Student: The target is a MORN repeat protein from Cystobacterineae.

Target sequence: MLPSKMMKTLTLGVVLAAPMAFAEGQATKSAATYKLNCPAGTKQFGNADDGLFCRKAEATDGMHTPHGPYMSYYPNGQKRSEGQYVDGFRSGQWTFYNEAGQVTGRTEFQRENYHGKRVLYFANGKPRIVEEYANGKRNGLVQEFSEDGKLIRQAQYRDDQQVAAK

Starting minibinder: MLKFFIKQPGKDEIEVEVDLYVDPETKSLTYGPPKALEGLVTEESVKEVIEEIKKNAPEYIKEFLEELKKE

Computed backbone of the complex, before any changes:
Amino acid sequence: MLPSKMMKTLTLGVVLAAPMAFAEGQATKSAATYKLNCPAGTKQFGNADDGLFCRKAEATDGMHTPHGPYMSYYPNGQKRSEGQYVDGFRSGQWTFYNEAGQVTGRTEFQRENYHGKRVLYFANGKPRIVEEYANGKRNGLVQEFSEDGKLIRQAQYRDDQQVAAK
Amino acid sequence: MLKFFIKQPGKDEIEVEVDLYVDPETKSLTYGPPKALEGLVTEESVKEVIEEIKKNAPEYIKEFLEELKKE
Repeated sequence: MLPSKMMKTLTLGVVLAAPMAFAEGQATKSAATYKLNCPAGTKQFGNADDGLFCRKAEATDGMHTPHGPYMSYYPNGQKRSEGQYVDGFRSGQWTFYNEAGQVTGRTEFQRENYHGKRVLYFANGKPRIVEEYANGKRNGLVQEFSEDGKLIRQAQYRDDQQVAAK
Repeated sequence: MLKFFIKQPGKDEIEVEVDLYVDPETKSLTYGPPKALEGLVTEESVKEVIEEIKKNAPEYIKEFLEELKKE
């Protein structure tokens, strides 16, 4: 129970049919750019500025949960991040971009936790950091590279603790 | 939009943002994916945010509909 440890500020956004019709006119110009392939049982929601996401079409306890593809954009129209949610949690591979459209990172998630590989890139597209995670903790090899691709540091981790056998 | 400030033992406080959408016709709530403005977001943190939203969803819907009447 965390009621005393959680503070909240509420600001309500309004989604009305009339604003949707006006936004649809603007979205018609860029509809193909702002369209997700939402799986059966889900529908697209959100907006380009705050993030486009699929949500379950059926409400549970009056609520619709994010589920399926996600995409967000910079103001210049380039992708900012993309991936997917399963039952409200980030899952699978996520790709992150800079404003120039270059991939800056790829991270594997399992229910919001890092799980698998996390790779950060230099602007030249070469890996800068490669990390292995299990259940949100470094678990495996962690490597750092120079811009020309040379390995400059590495360490082995088990549950966020560096292995002493080095 | 909701902002949550979650304190975890041994860690810095995390700010998590969640956009809320209310459909006045069906009186249903959609929450956007929780977003962290700082720090690492975990499965446990997201569960807590979702549970708090679920617990208060009727109140959020009521508040939204009241705000709609003012316009």

Tutor: All structures and binding effects here are model predictions, so experiments might show something different.

Student: The first trial is I6V+Y21A+K54E. Binder I6 touches target M6, Y21 meets target F45 and F53, and K54 rests against target M63. What happens?

Tutor: The set is predicted to destabilize the complex greatly, leaving no reliable placement for the binder. Losing the tyrosine ring beside two phenylalanines may contribute.

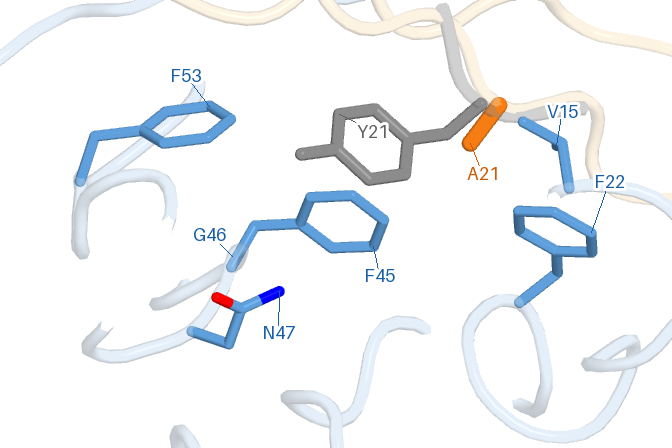
Y21A near target F45 and F53, with the old side chain gray, the new one orange and target residues blue. Throughout, dashed lines are the polar contacts of just the one model drawn; the text follows the consensus of the predictions, so the two can differ.

Student: What about K3Q+K35N+K54G? K3 grazes target K8 and T9, K35 hydrogen-bonds to the backbone of target D50, and K54 meets target M63.

Tutor: Strong destabilization is predicted, with no dependable pose. Glycine may weaken the binder's helix, and asparagine may not reach target D50.

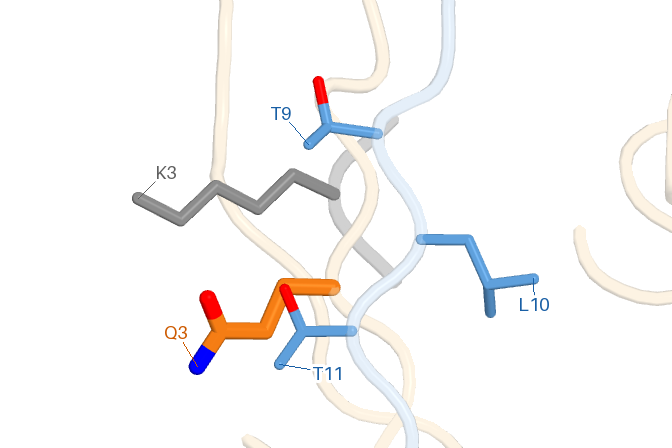
K3Q, overlaid on the earlier pose, near target T9, L10 and T11.

Student: And S28T+L29I+E48K? On the binder's fourth strand, S28 hydrogen-bonds to target H64, while L29 pairs backbones with target G62 and H64 and touches M63. Helix residue E48 contacts target M6.

Tutor: These are predicted to stabilize the complex, and the variant becomes the template. T28 rests against target G62, I29 keeps the backbone bonds, and K48 has no steady partner. Several contacts disappear, so the gain may come from threonine and isoleucine favoring a strand shape.

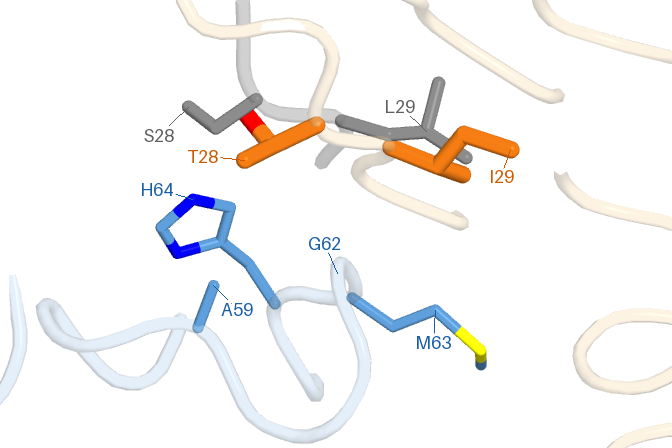
L29I and S28T near target A59, G62, M63 and H64.

Student: Next is M1Y+L2Q+I29Q. M1 and L2 brush the target around T9, and I29 makes those backbone bonds.

Tutor: The complex is predicted to be far less stable, and the binder's position is uncertain. Glutamine may support the paired strand less well than isoleucine.

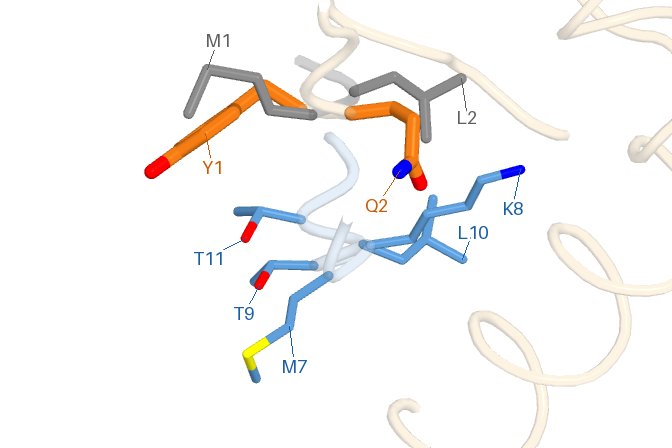
M1Y and L2Q near target M7 through T11.

Student: How about K11S+K35R+E43V? K11 has no steady contact, and K35 bonds to target D50. At the helix's start, E43 touches target F89, forms a salt bridge with R111 and bonds through its backbone to N113.

Tutor: They are predicted to destabilize it sharply. V43 touches target E112 and N113 but cannot form the bridge, while S11 and R35 lack steady partners. The lost polar contacts are a plausible cause.

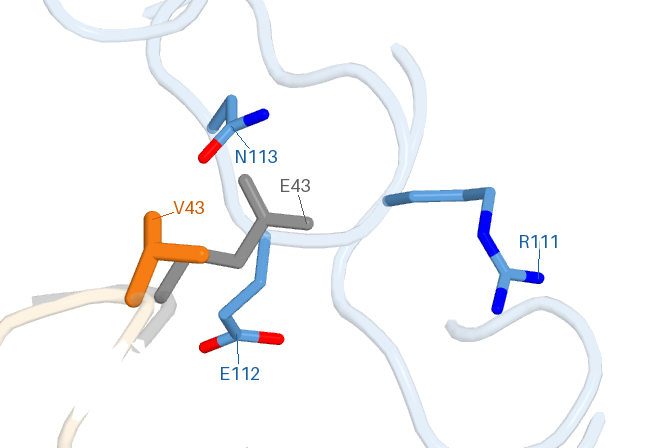
E43V near target R111, E112 and N113, with the old binder overlaid on the new pose.

Student: What of D19K+P33I+E63Q? D19 lies near the like-charged target D50, loop residue P33 nestles among target F53, P66, Y70 and Y85, and E63 grazes target L10.

Tutor: A large destabilization is predicted, with no trustworthy pose. Removing the repulsion should help, so I suspect the loss of proline, whose ring suits aromatic neighbors and stiffens the loop.

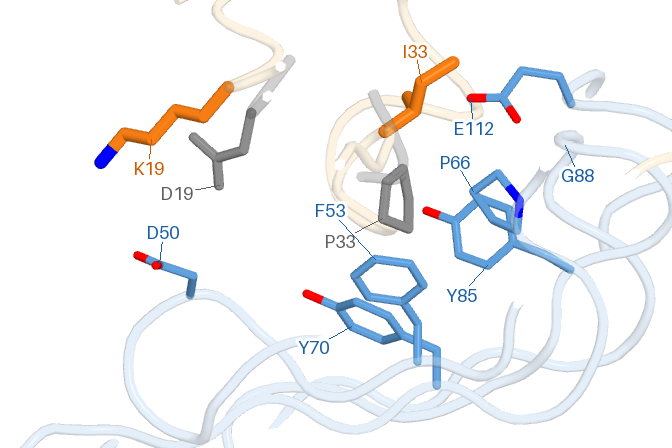
P33I and D19K, overlaid on the earlier pose, near target D50, F53, Y70 and Y85.

Student: Then T28S+I53V+K54F? T28 touches target G62, I53 skims target M63, and K54 contacts M63 while forming a salt bridge with target D61.

Tutor: This too is predicted to destabilize the complex heavily, and no clear binding mode emerges. Phenylalanine cannot pair with aspartate, which may be part of it.

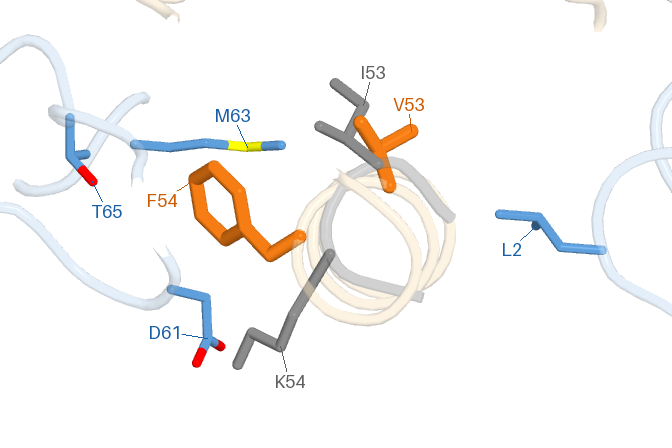
K54F and I53V near target D61, M63 and T65.

Student: And K11Q+V41I+I50M+E67Q? V41 touches target E112, I50 grazes target M63, and the others have no steady partners.

Tutor: Predicted stability is essentially unchanged, so the template stays. The binder shifts: I41 still meets target E112 and M50 reaches target F89, but binder F4 leaves target M6. Gains and losses may cancel.

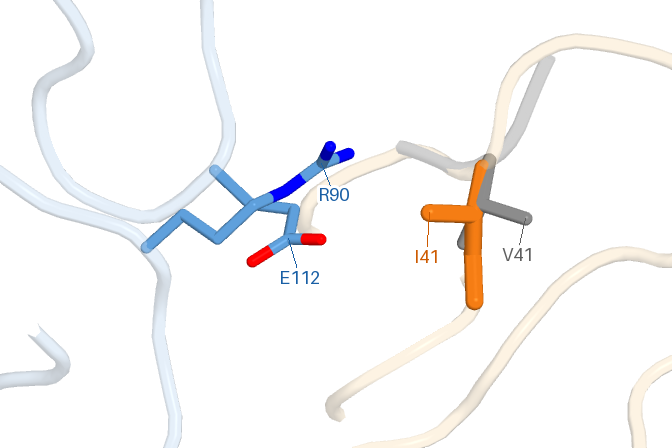
V41I near target R90 and E112, with the old binder overlaid on the new pose.

Student: What does I29L+P33S+L40H+F64L do? I29 pairs with the target backbone, P33 occupies the aromatic patch, L40 touches target Y114, and F64 meets target L12.

Tutor: It is predicted to destabilize the complex severely. L29 keeps the pairing, H40 adds a hydrogen bond to target E112's backbone, and L64 loses its contact. S33 bonds to target Y85 but leaves F53, P66 and Y70, suggesting that new hydrogen bonds cannot replace proline's broad fit.

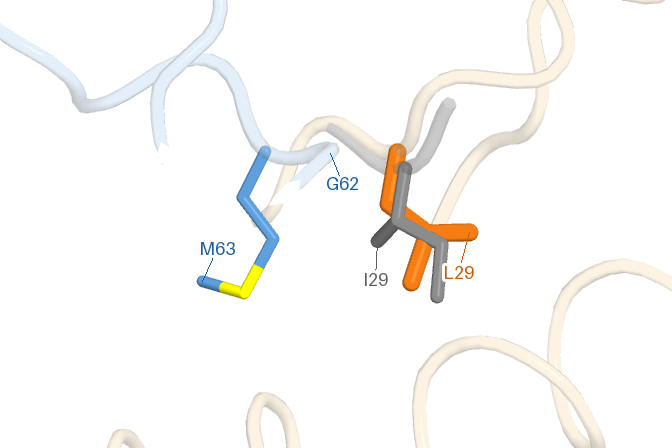
I29L near target G62 and M63.

Student: Next comes P9E+D19N+V41L, all in loops. P9 has no steady contact, D19 faces target D50, and V41 touches target E112.

Tutor: The prediction is a more stable complex, and this becomes the template. N19 hydrogen-bonds to target D50, L41 keeps its contact, and E9 stays free. Trading repulsion for a hydrogen bond is the likeliest reason, though that mutation is not isolated.

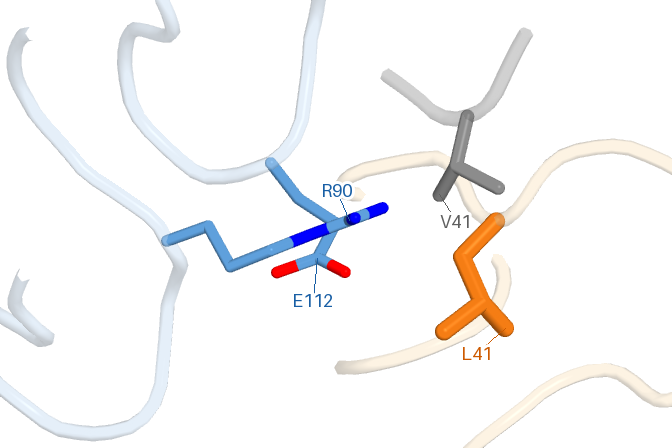
V41L near target R90 and E112.

Student: How about M1K+F4Y+P33E? M1 brushes target T11, F4 lies against target M6, and P33 sits in the aromatic patch.

Tutor: Together they are predicted to destabilize the complex greatly, leaving the pose unresolved. Glutamate probably suits that patch poorly and lacks proline's rigidity.

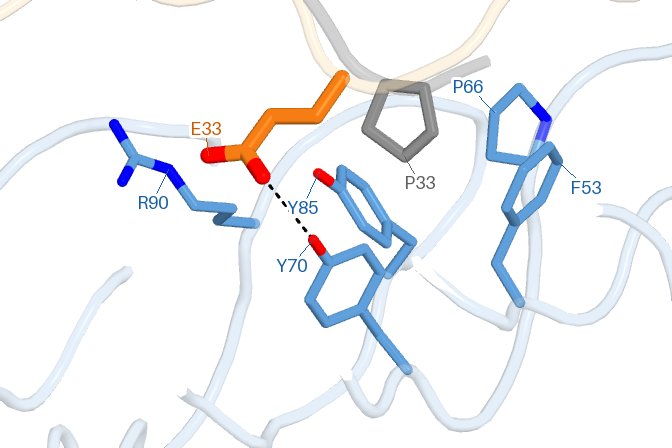
P33E near target F53, P66, Y70 and Y85.

Student: And F4D+I53F+Y60F? These positions touch target M6, M63 and K8, respectively.

Tutor: Predicted stability falls steeply. The binder shifts, D4 loses contact, F53 stays on target M63, F60 moves to target V14, and K54 loses its bridge to target D61. Putting a charge where a ring met methionine is a likely cause.

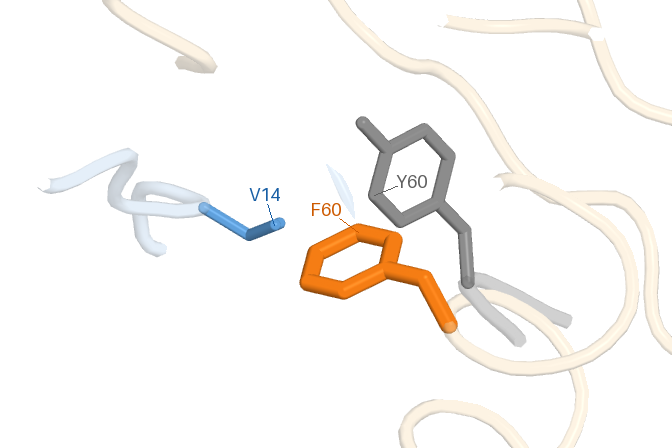
Y60F near target V14, with the old binder overlaid on the new pose.

Student: What about L2V+V16I+E52M+Y60F? L2 grazes target T9, V16 has no steady partner, E52 touches target M6, and Y60 meets target K8.

Tutor: This combination is predicted to stabilize the complex and is carried forward as the template. V2 and F60 both contact target M6 and K8, M52 lies along target S4, K5 and M6, and I16 remains free. Binder K35 also gains a salt bridge with target D50. A more hydrophobic cradle for M6 may explain the gain. Y60F also appeared in the previous trial, so its company evidently matters.

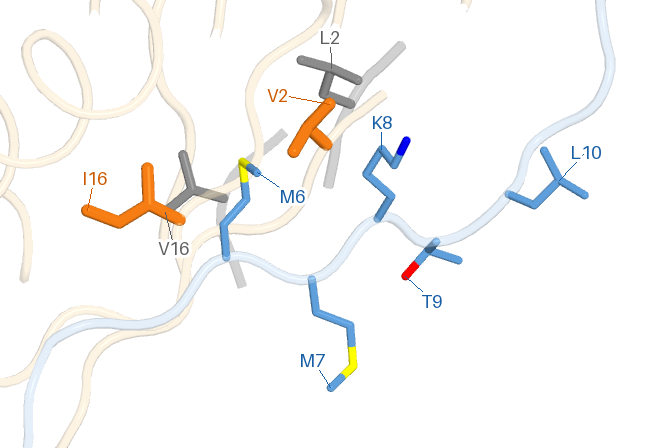
L2V and V16I near target M6 through L10.

Student: Now T28L+I29H+Y31N+N56I? T28 touches target A59 and G62 and bonds to H64, and I29 pairs backbones. Y31 covers target M63, T65 and P66, while N56 meets target M6.

Tutor: Major destabilization is predicted, without a credible placement. Losing two strand-favoring residues and a broad ring probably undermines the fourth strand's fit.

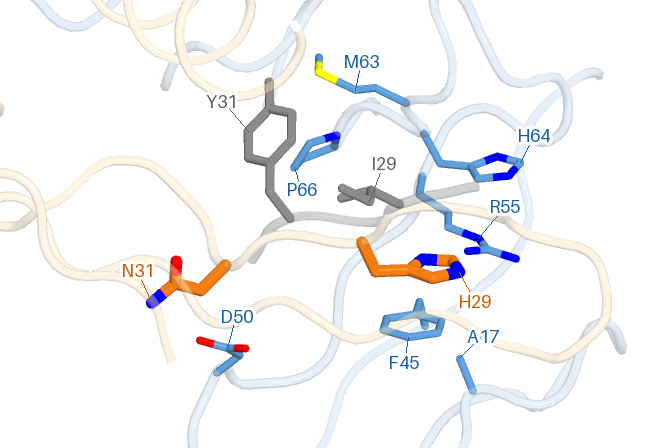
Y31N and I29H, overlaid on the earlier pose, near target M63, H64 and P66.

Student: And D23F+K54I+L68M? D23 has no steady contact, K54 bridges to target D61, and L68 touches target L16.

Tutor: They are predicted to destabilize the complex. F23 reaches target F45, and I54 still touches target D61 and M63, but M68 loses contact. The bridges from binder positions 54 and 35 both vanish, perhaps outweighing the new aromatic contact.

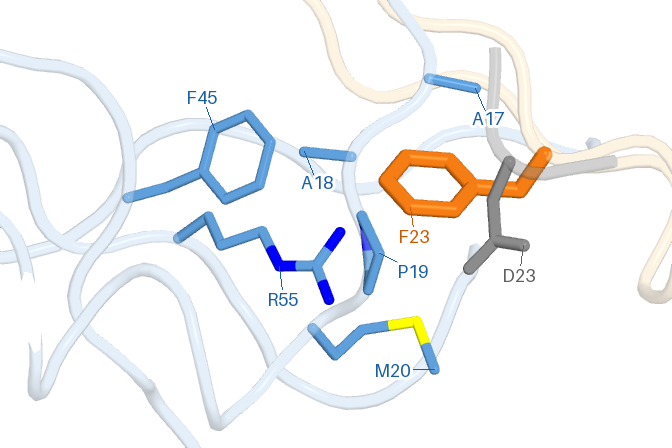
D23F near target F45 and R55.

Student: What of K3R+P33V+E43D+F60Y? K3 pairs backbones with target M7, P33 contacts the aromatic patch and target D50, E43 bridges to target R111, and F60 touches target M6 and K8.

Tutor: A far less stable complex is predicted, with no convincing pose. Proline's removal is again suspect, and the shorter aspartate may struggle to reach target R111.

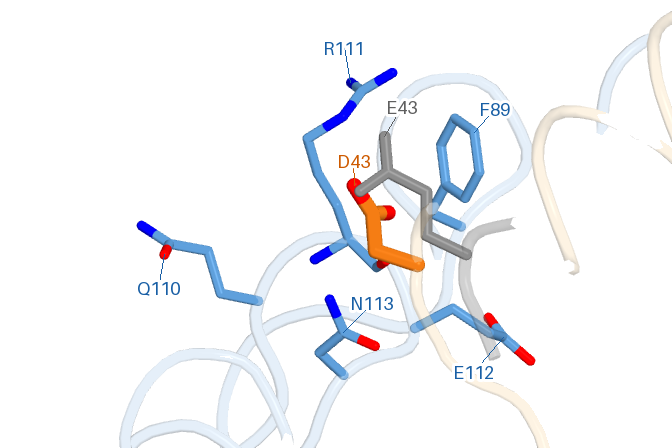
E43D near target F89, R111, E112 and N113.

Student: How about F5A+K54Q+N56L+F60M? F5 pairs backbones with target K5 and touches M7, K54 bridges to target D61, and N56 and F60 both contact target M6.

Tutor: The set is predicted to destabilize the complex. The binder shifts, A5 and M60 lose steady contact, L56 only skims target L2, and Q54 keeps target M63 without the bridge. A looser hold on the target's N-terminal strand may be responsible.

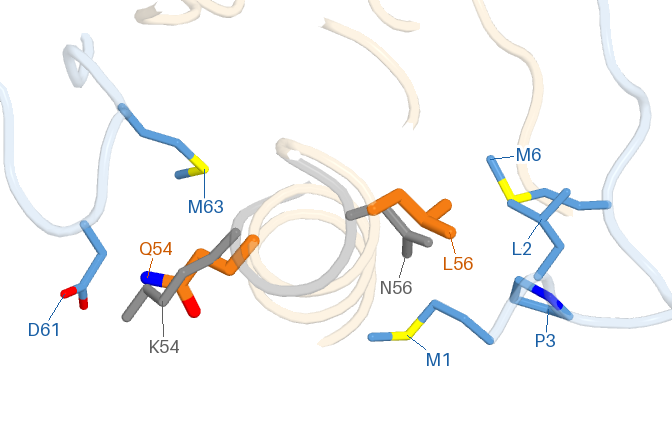
K54Q and N56L near target L2, M6, D61 and M63.

Student: Which design is best overall?

Tutor: The template combining S28T+L29I+E48K, P9E+D19N+V41L and L2V+V16I+E52M+Y60F. It is predicted to form a much more stable complex than the starting design.

Its sequence: MVKFFIKQEGKDEIEIEVNLYVDPETKTITYGPPKALEGLLTEESVKKVIEMIKKNAPEFIKEFLEELKKE

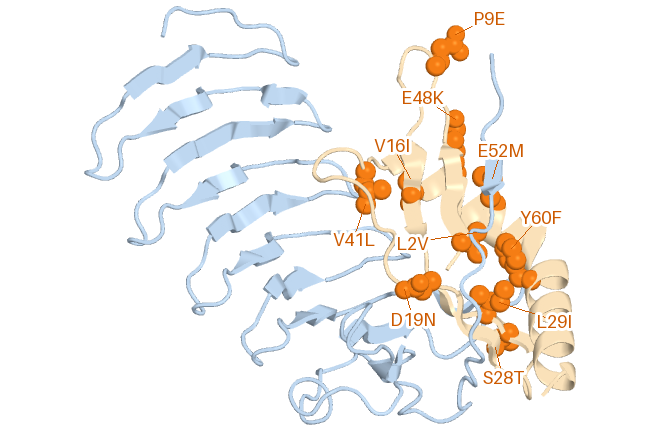
The whole final complex, with the target pale blue, the binder pale orange and side chains that differ from the start as orange spheres.

Student: So what does this target want from a binder?

Tutor: The predictions favor backbone pairing in two places: binder K3 and F5 with target M7 and K5, and binder I29 with target G62 and H64. Target M6 is best surrounded by hydrophobic side chains, here V2, F4, M52 and F60. The fourth strand favors branched residues at 28 and 29, followed by T30 and Y31, while binder Y21 and P33 cover the target's aromatic surface.

Polar contacts should complement the target: a neutral hydrogen-bond donor at 19 and lysine at 35 for target D49 and D50, lysine at 54 for target D61, and glutamate at 43 for target R111.

The predictions argue against negative charge beside target D50, a charge at binder position 4, and replacing P33 or K54, since every variant that replaces either fares worse. Because mutations always come in groups, each single-position preference remains an inference.